A minibinder against a putative gamma-glutamylcyclotransferase

The target was a putative gamma-glutamylcyclotransferase from Hypocreomycetidae. Its site, built mostly from helices and loops, combined aromatic and aliphatic side chains with several charged ones. All structures and binding effects described here were predicted; none were measured.

Target sequence: MSGDYTAFFYGTLMVPEVFFTVTLNTASPPKALSDLYAFCPAVLKDHARHRVVHEDYPGVIAEQGHSVLGVFATGLTEANLEKLDLFEGPEYQRQSVSVTVLDKNGKEVKEVKTNTYIFIDADLLEKREWDIEEFKSEKLSMWTRNEFVFEGCLVPANVKTNST

Starting binder, 92 residues: MSLIDRALERIRDAETLEEIIERVVEFIRENNISIIYLYGPAGAPLRRFLRERLGASEEDRRRVKRRLAELLPKARSEEERDVILYIAHVVD

This is the structural model for those sequences.
């Protein structure tokens, strides 16, 4: 059915301009279209996020004992997933994972099975974390040709995780 | 063959920076794609090619960036401007 798909995003797709440019070909869709999607904070356990060597974006790999804070998105269509797959390309494999959905205070609400993009070649990952604020401040305008600075991401800024 | 692999085949035998720019512009127009697809992860093979072809040494990167700065104000379309800026980002 249209709109039945979901995904967990942990990188550049957490930025609204990136997500909507990829899925709807506009960084600023009208409210009637953007309201077809819902986003909430979520955690992917036993995975770690790393910056990809020489790139503006991160990769996530399985790594016991680590967790990744990201966004659980609903309302995706099959066409949206096709565009997201095209955007991510062969460095990632789309896989089914379980994520823990959080409320606005960071408390665990439920666990859901969803799609995410797992990075294939761990040798291309730096040891350091990827910094979304660095991406937004230094790279985003080039990616989207948008001179406006967006505040935050699709997850409220004060949601936190206790992972390393 | 991915979309970006087709772009690579189009530019592999280009002899100049200007030819590379022109062919990438033609590619994005023909496929009606946003520049974001070139910046995103799928564009990694194209970025790798450009770094190797245009930015193999610090001297090469300086030379290419200077030439891109000369071309940027002369860009004749938004797509050409986008591609010039993209290459500048990649070789930086």
């Amino acid at each position: 059915m249209s709109g039945d798909y979901t995904a967990f995003f942990y990188g550049t797709l957490m930025v609204p301009e990136v997500f909507f440019t990829v899925t709807l070909n506009t960084a600023s869709p009208p409210k009637a279209l953007s309201d077809l999607y819902a986003f909430c904070p979520a955690v992917l356990k036993d995975h770690a996020r790393h910056r990809v060597v020489h790139e503006d974006y991160p990769g996530v790999i399985a790594e016991q004992g680590h967790s990744v804070l990201g966004v659980f998105a609903t309302g995706l269509t099959e066409a949206n997933l096709e565009k997201l797959d095209l955007f991510e390309g062969p460095e990632y494999q789309r896989q089914s994972v379980s994520v823990t959905v959080l409320d606005k205070n960071g408390k665990e609400v439920k666990e859901v099975k969803t799609n995410t993009y797992i990075f294939i070649d761990a040798d291309l990952l730096e040891k350091r974390e990827w910094d979304i604020e660095e991406f937004k401040s230094e790279k985003l305008s080039m990616w989207t040709r948008n001179e406006f600075v967006f505040e935050g991401c699709l997850v409220p800024a004060n949601v936190k995780t206790n992972s390393t | 063959m991915s979309l970006i692999d087709r772009a690579l085949e189009r530019i592999r035998d280009a002899e100049t920076l200007e030819e590379i720019i022109e062919r990438v512009v033609e590619f994005i127009r023909e496929n009606n794609i946003s520049i974001i697809y070139l910046y995103g992860p799928a564009g990694a093979p194209l970025r790798r090619f450009l770094r190797e072809r245009l930015g193999a040494s610090e001297e090469d990167r300086r030379r290419v960036k200077r030439r891109l700065a000369e071309l940027l104000p002369k860009a004749r379309s938004e797509e050409e401007r986008d591609v010039i800026l993209y290459i500048a980002h990649v070789v930086d």

From the binder's third helix, I36 lay against target V18, T21, V22, F87 and W143, Y37 against L86 and F87, and Y39 against M142 and W143. From its fourth, P41 nestled among target Y57, F87, E88 and Y92, while A42 made backbone hydrogen bonds with F87 and E88. Binder R47 and R51 paired with target E55, and the sixth helix reached target R145 and D56. Each design was compared with its parent sequence, the best so far.

The first design tried P41K and A42Q; predicted binding dropped sharply. The binder could no longer be placed reliably. Long polar side chains probably fitted poorly where compact proline and alanine had brought the fourth helix close to target F87.

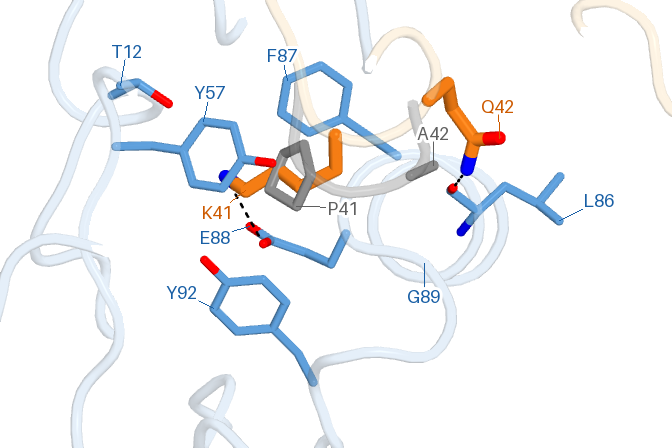
P41K and A42Q near target Y57, F87, E88 and Y92, with old side chains gray, new ones orange and target residues blue. The close-ups each come from a single predicted structure, whose polar contacts are dashed; the discussion ignores those that don't recur across predictions.

In the Y39W and P41I design, the modelled interaction was greatly weakened, and no dependable arrangement emerged. Both side chains remained suited to hydrophobic contact, so the trouble may have been shape, beside target W143 or F87.

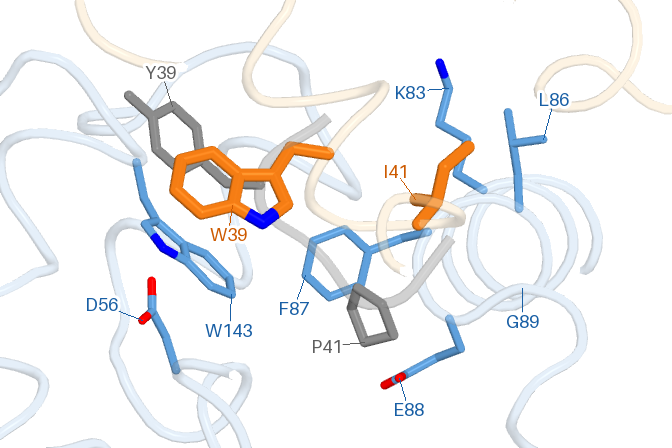
Y39W and P41I laid onto the parent's pose, near target F87, E88 and W143.

Following Y39R and G40A, the binder was expected to bind more weakly. R39 still lay against target M142 and W143, adding a hydrogen bond to the M142 backbone, and A40 met target F87. But the binder shifted, separating its I36 from target V22 and its Y37 from L86, which may have outweighed the gains.

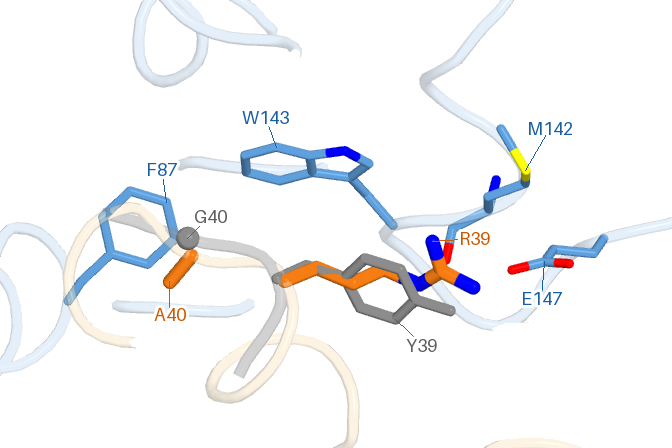
Y39R and G40A with target F87, M142 and W143.

With R47L alone, computed binding fell steeply. The arginine had formed a salt bridge with target E55 and a hydrogen bond with Y57; leucine, capable of neither, only grazed E55. Binder R48 took over the bridge to E55 from R51, apparently without making up the loss.

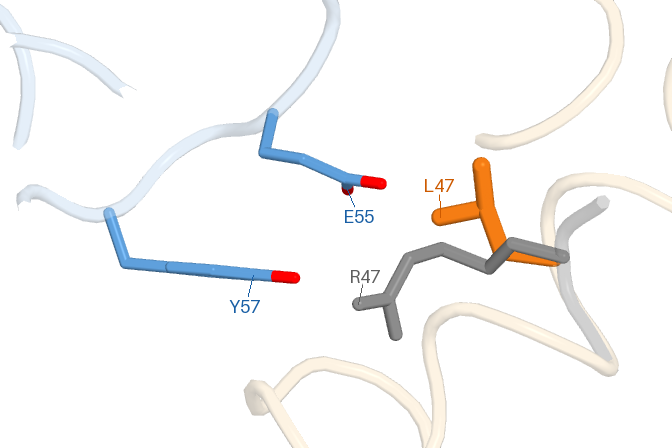
R47L with target E55 and Y57.

In the design combining Y37I, P41F and A44N, the predicted interaction was much weaker, and the binder's position uncertain. The changes removed the tyrosine that had hydrogen-bonded to the backbone of target V22 and added bulk near target Y57. Any of them could have contributed.

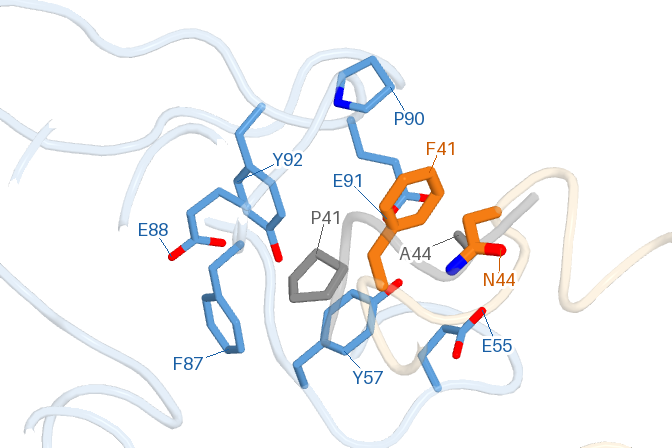
P41F and A44N laid onto the parent's pose, near target Y57, F87 and E91.

After I36W and E78R, the binder was predicted to hold less tightly. Tryptophan kept target T21 and F87 but gave up V18, V22 and W143, and binder Y37 lost its hydrogen bond to V22. The charge reversal in the sixth helix removed a salt bridge to target R145, although binder R81 picked up target F150.

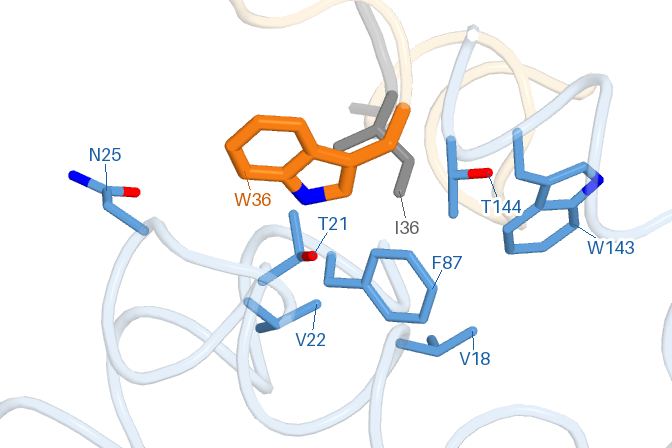
I36W among target V18, T21, V22, F87 and W143.

The next design tried I36L, G40Q and R51A; modelled binding fell heavily, leaving no trustworthy placement. Glutamine may have crowded the binder's loop against target Y57, F87 and W143, while alanine could not replace the arginine's bonds to target E55 and the H54 backbone.

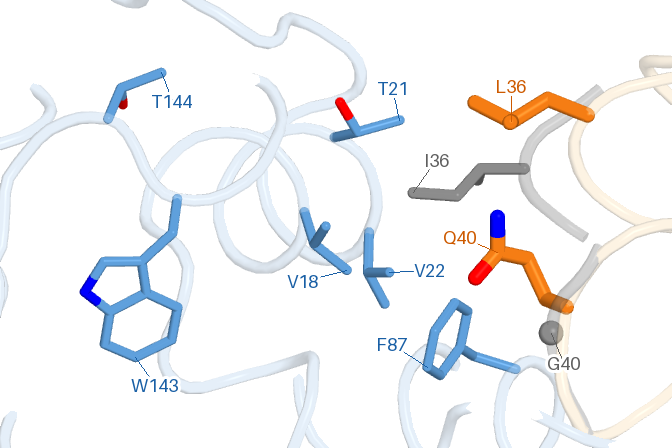
I36L and G40Q near target V18, T21, F87 and W143.

In the I35P and L72S design, the predicted interaction was strengthened. At the start of the third helix, isoleucine had only brushed target W143, whereas proline rested against R145 and may have steadied the helix's first turn. Position 72 made no lasting contact before or after, and binder Y37 lost its hydrogen bond to target V22. Neither change was tested alone, and both entered the parent sequence.

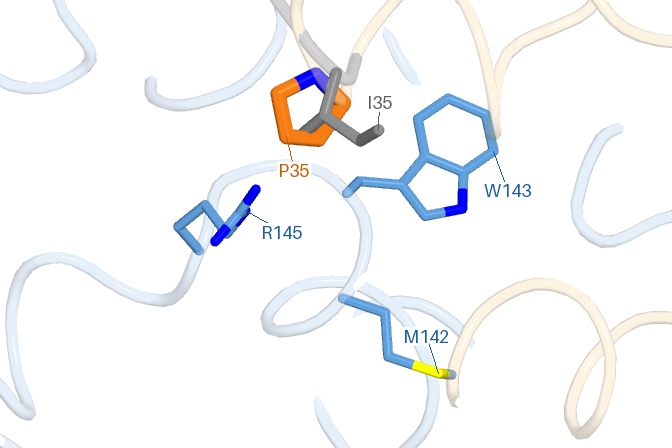
I35P with target M142, W143 and R145.

Following I36R, P41R and D82E, expected binding was far weaker, with no reliable docking. The arginines put long, charged side chains where nonpolar ones had met target F87, probably a costly burial. D82E kept its charge but lengthened the side chain that had paired with target R145.

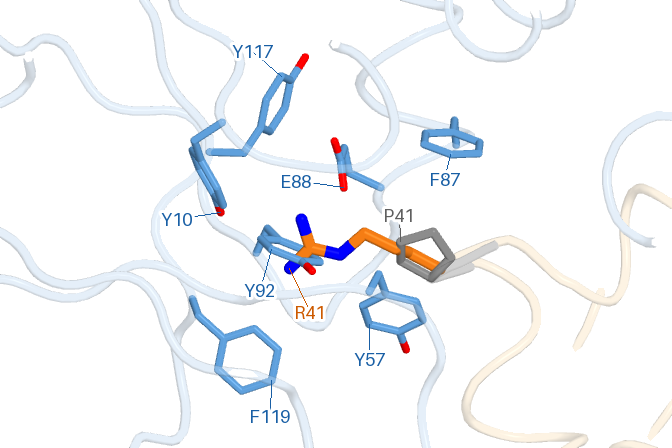
P41R laid onto the parent's pose, near target Y57, F87, E88 and Y92.

With Y39Q and P41K, computed binding dropped sharply, and the complex was poorly defined. Glutamine removed the ring that had covered target M142 and W143, and lysine presumably suited the proline's largely aromatic surroundings badly, despite nearby target E88.

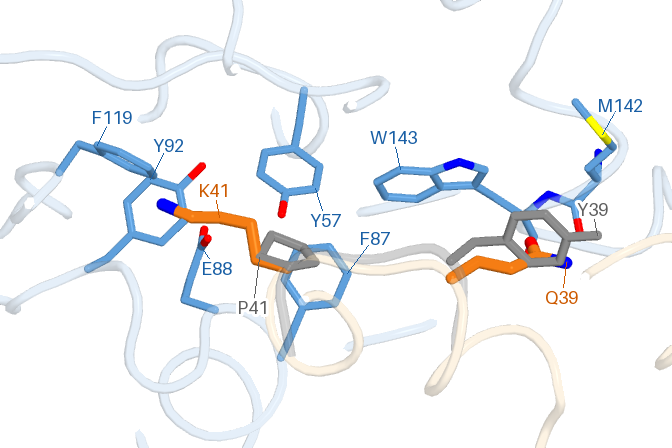
Y39Q and P41K laid onto the parent's pose, near target Y57, F87, M142 and W143.

In the I36W and E78Q design, the modelled interaction was weakened. Tryptophan exchanged target V18 and W143, including a backbone hydrogen bond to the latter, for V22 and L86, and binder Y37 came off target F87. E78 had no stable contact in this parent sequence and Q78 merely skimmed target N146, so the tryptophan seemed the likelier cause.

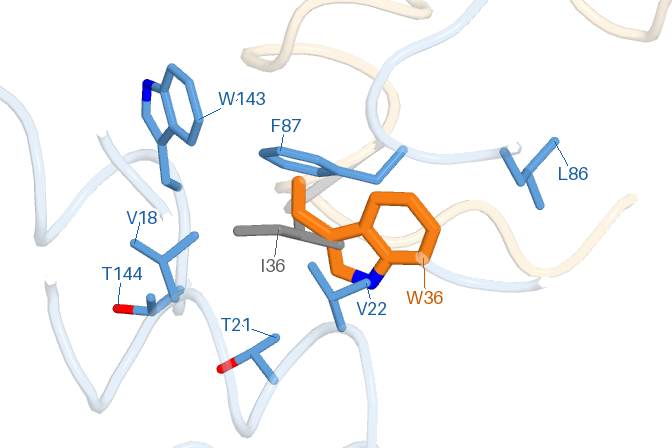
I36W among target T21, V22, L86, F87 and W143.

After I36M, Y37A and P41V, the binder was predicted to bind much more weakly and had no convincing position. All the replaced residues had touched target F87, suggesting that nonpolar character without the matching shape was insufficient there.

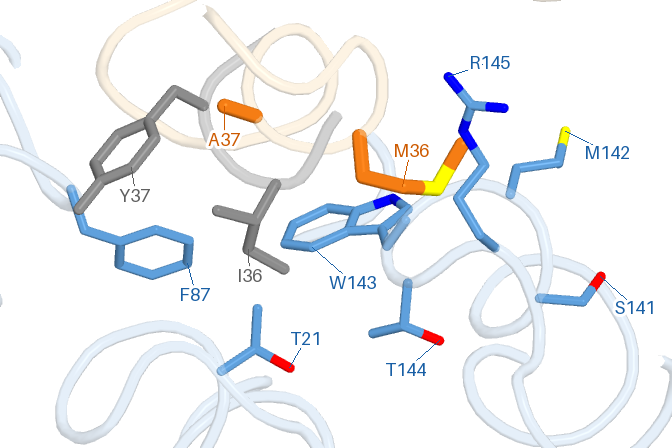
I36M and Y37A laid onto the parent's pose, near target T21, F87 and W143.

The next design tried S34N, G40A and V91I; predicted binding rose, and all were carried forward. Alanine set a methyl group against target F87, which glycine had hardly reached. Binder A42 regained its backbone hydrogen bond with target E88, though Y37 left target L86. N34 lightly touched target T21 and N25, and I91 had no steady partner. Credit could not be divided, but the result pointed to Y39R as the likelier problem in the earlier design containing G40A.

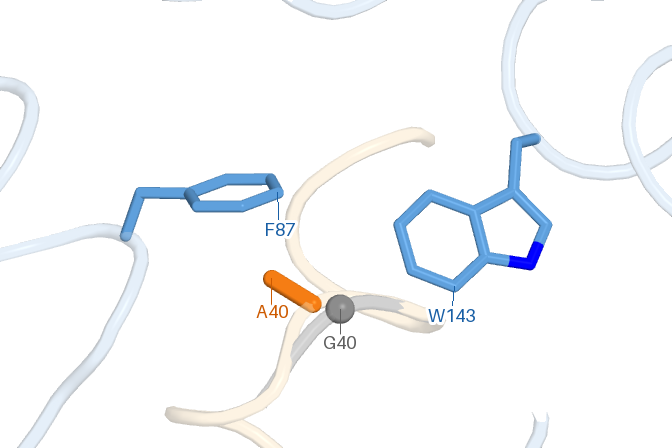
G40A with target F87 and W143.

In the I28V and A44S design, the computed interaction was greatly weakened. Alanine had sat just within reach of target E55, Y57 and E91. Serine hydrogen-bonded to E91, but the binder moved and its D82 lost the salt bridge to target R145. The new bond may have favored a poorer orientation, or I28V, off the interface in the second helix, may have loosened the fold.

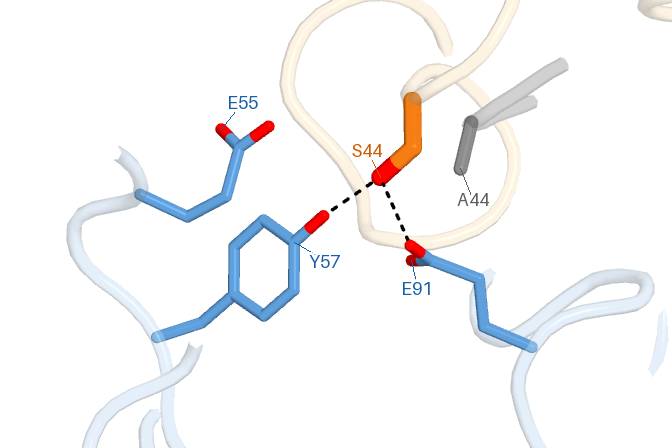
A44S with target E55, Y57 and E91.

Following V24T, A44S and H89Q, predicted binding was far weaker, and the new contacts could not be read with confidence. H89 had hydrogen-bonded to target D56, whereas V24 had no regular target contact. The recurrence of A44S made it a suspect, though again it had company.

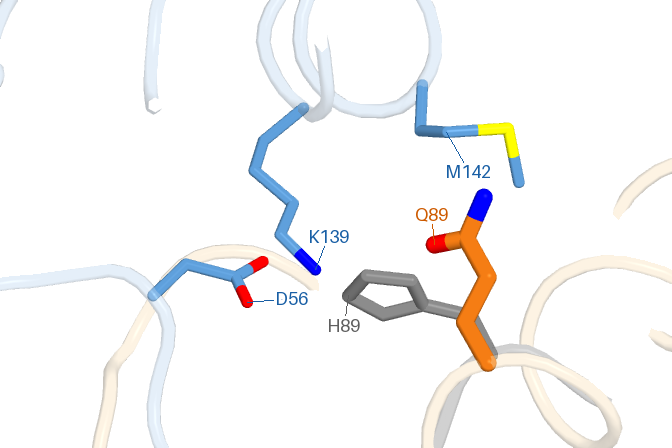
H89Q laid onto the parent's pose, near target D56, K139 and M142.

With R66E alone, modelled binding rose, and the change joined the parent sequence. Neither residue at this fifth-helix position touched the target consistently, so the contacts did not explain the gain. An effect on the binder's charge balance was one possibility.

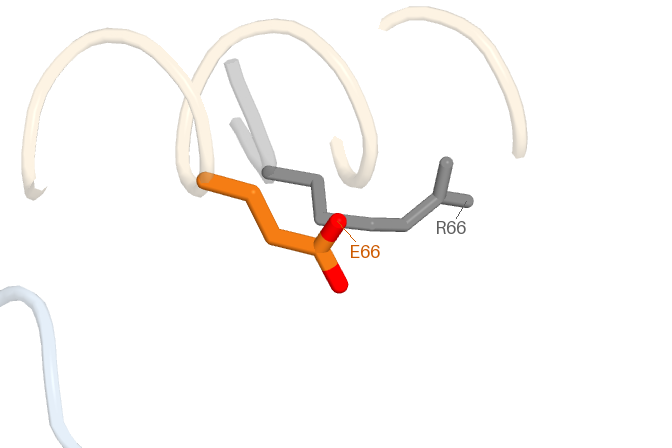
R66E, with no target residue close enough to be drawn.

In the A44I, R48V and A69L design, the predicted interaction was much weakened. Isoleucine pressed against target Y57 and E91, but valine abolished the salt bridge from binder R48 to E91, and L69 lost alanine's glancing contact with target L154. Giving a carboxylate nonpolar neighbors in place of a charged partner was plausibly a poor exchange.

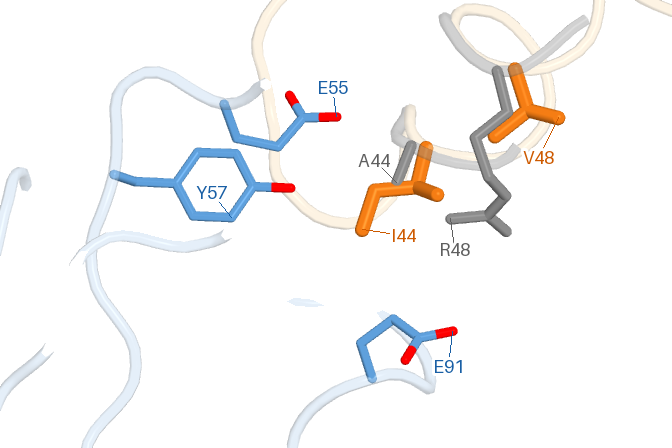
A44I and R48V with target E55, Y57 and E91.

The best design carried S34N, I35P, G40A, R66E, L72S and V91I. It was predicted to bind far better than the start, through a confidently modelled interface.

Final sequence: MSLIDRALERIRDAETLEEIIERVVEFIRENNINPIYLYAPAGAPLRRFLRERLGASEEDRRRVKERLAELSPKARSEEERDVILYIAHVID

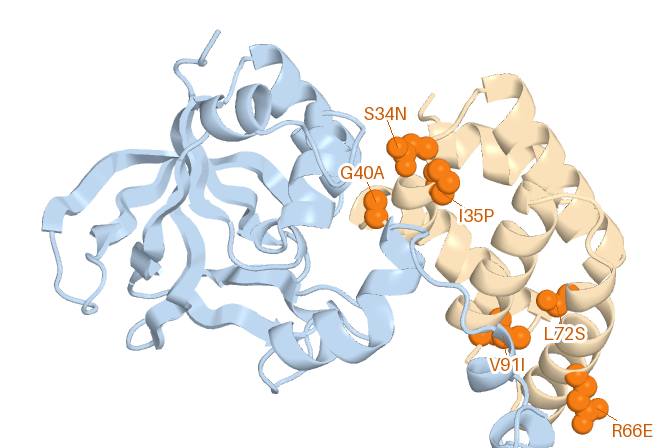
The final complex, with the target pale blue, the binder pale orange and side chains that differ from the start as orange spheres.

The predictions favored a close nonpolar fit around target F87 and W143: isoleucine at binder position 36, tyrosines at 37 and 39, and a compact A40, P41 and A42, the last hydrogen-bonding to the target backbone. Around that center they favored complementary polar groups, with binder R47 and R51 on target E55, R48 on E91, D82 on R145, H89 on D56 and N34 on N25. In the final model, binder P35 also rested on target R145, L85 on F148, S72 on F150, and K65 and A88 on L154.

The clearest change to avoid was trading R47 for leucine, the only loss traced to a single change. Every design that replaced I36, Y39, P41 or A44 also had weaker predicted binding, though always alongside other changes. On the whole, the predictions favored small additions that preserved the central fit and its salt bridges over extra bulk, charge among the aromatic rings, or new hydrogen bonds that came with a displaced binder.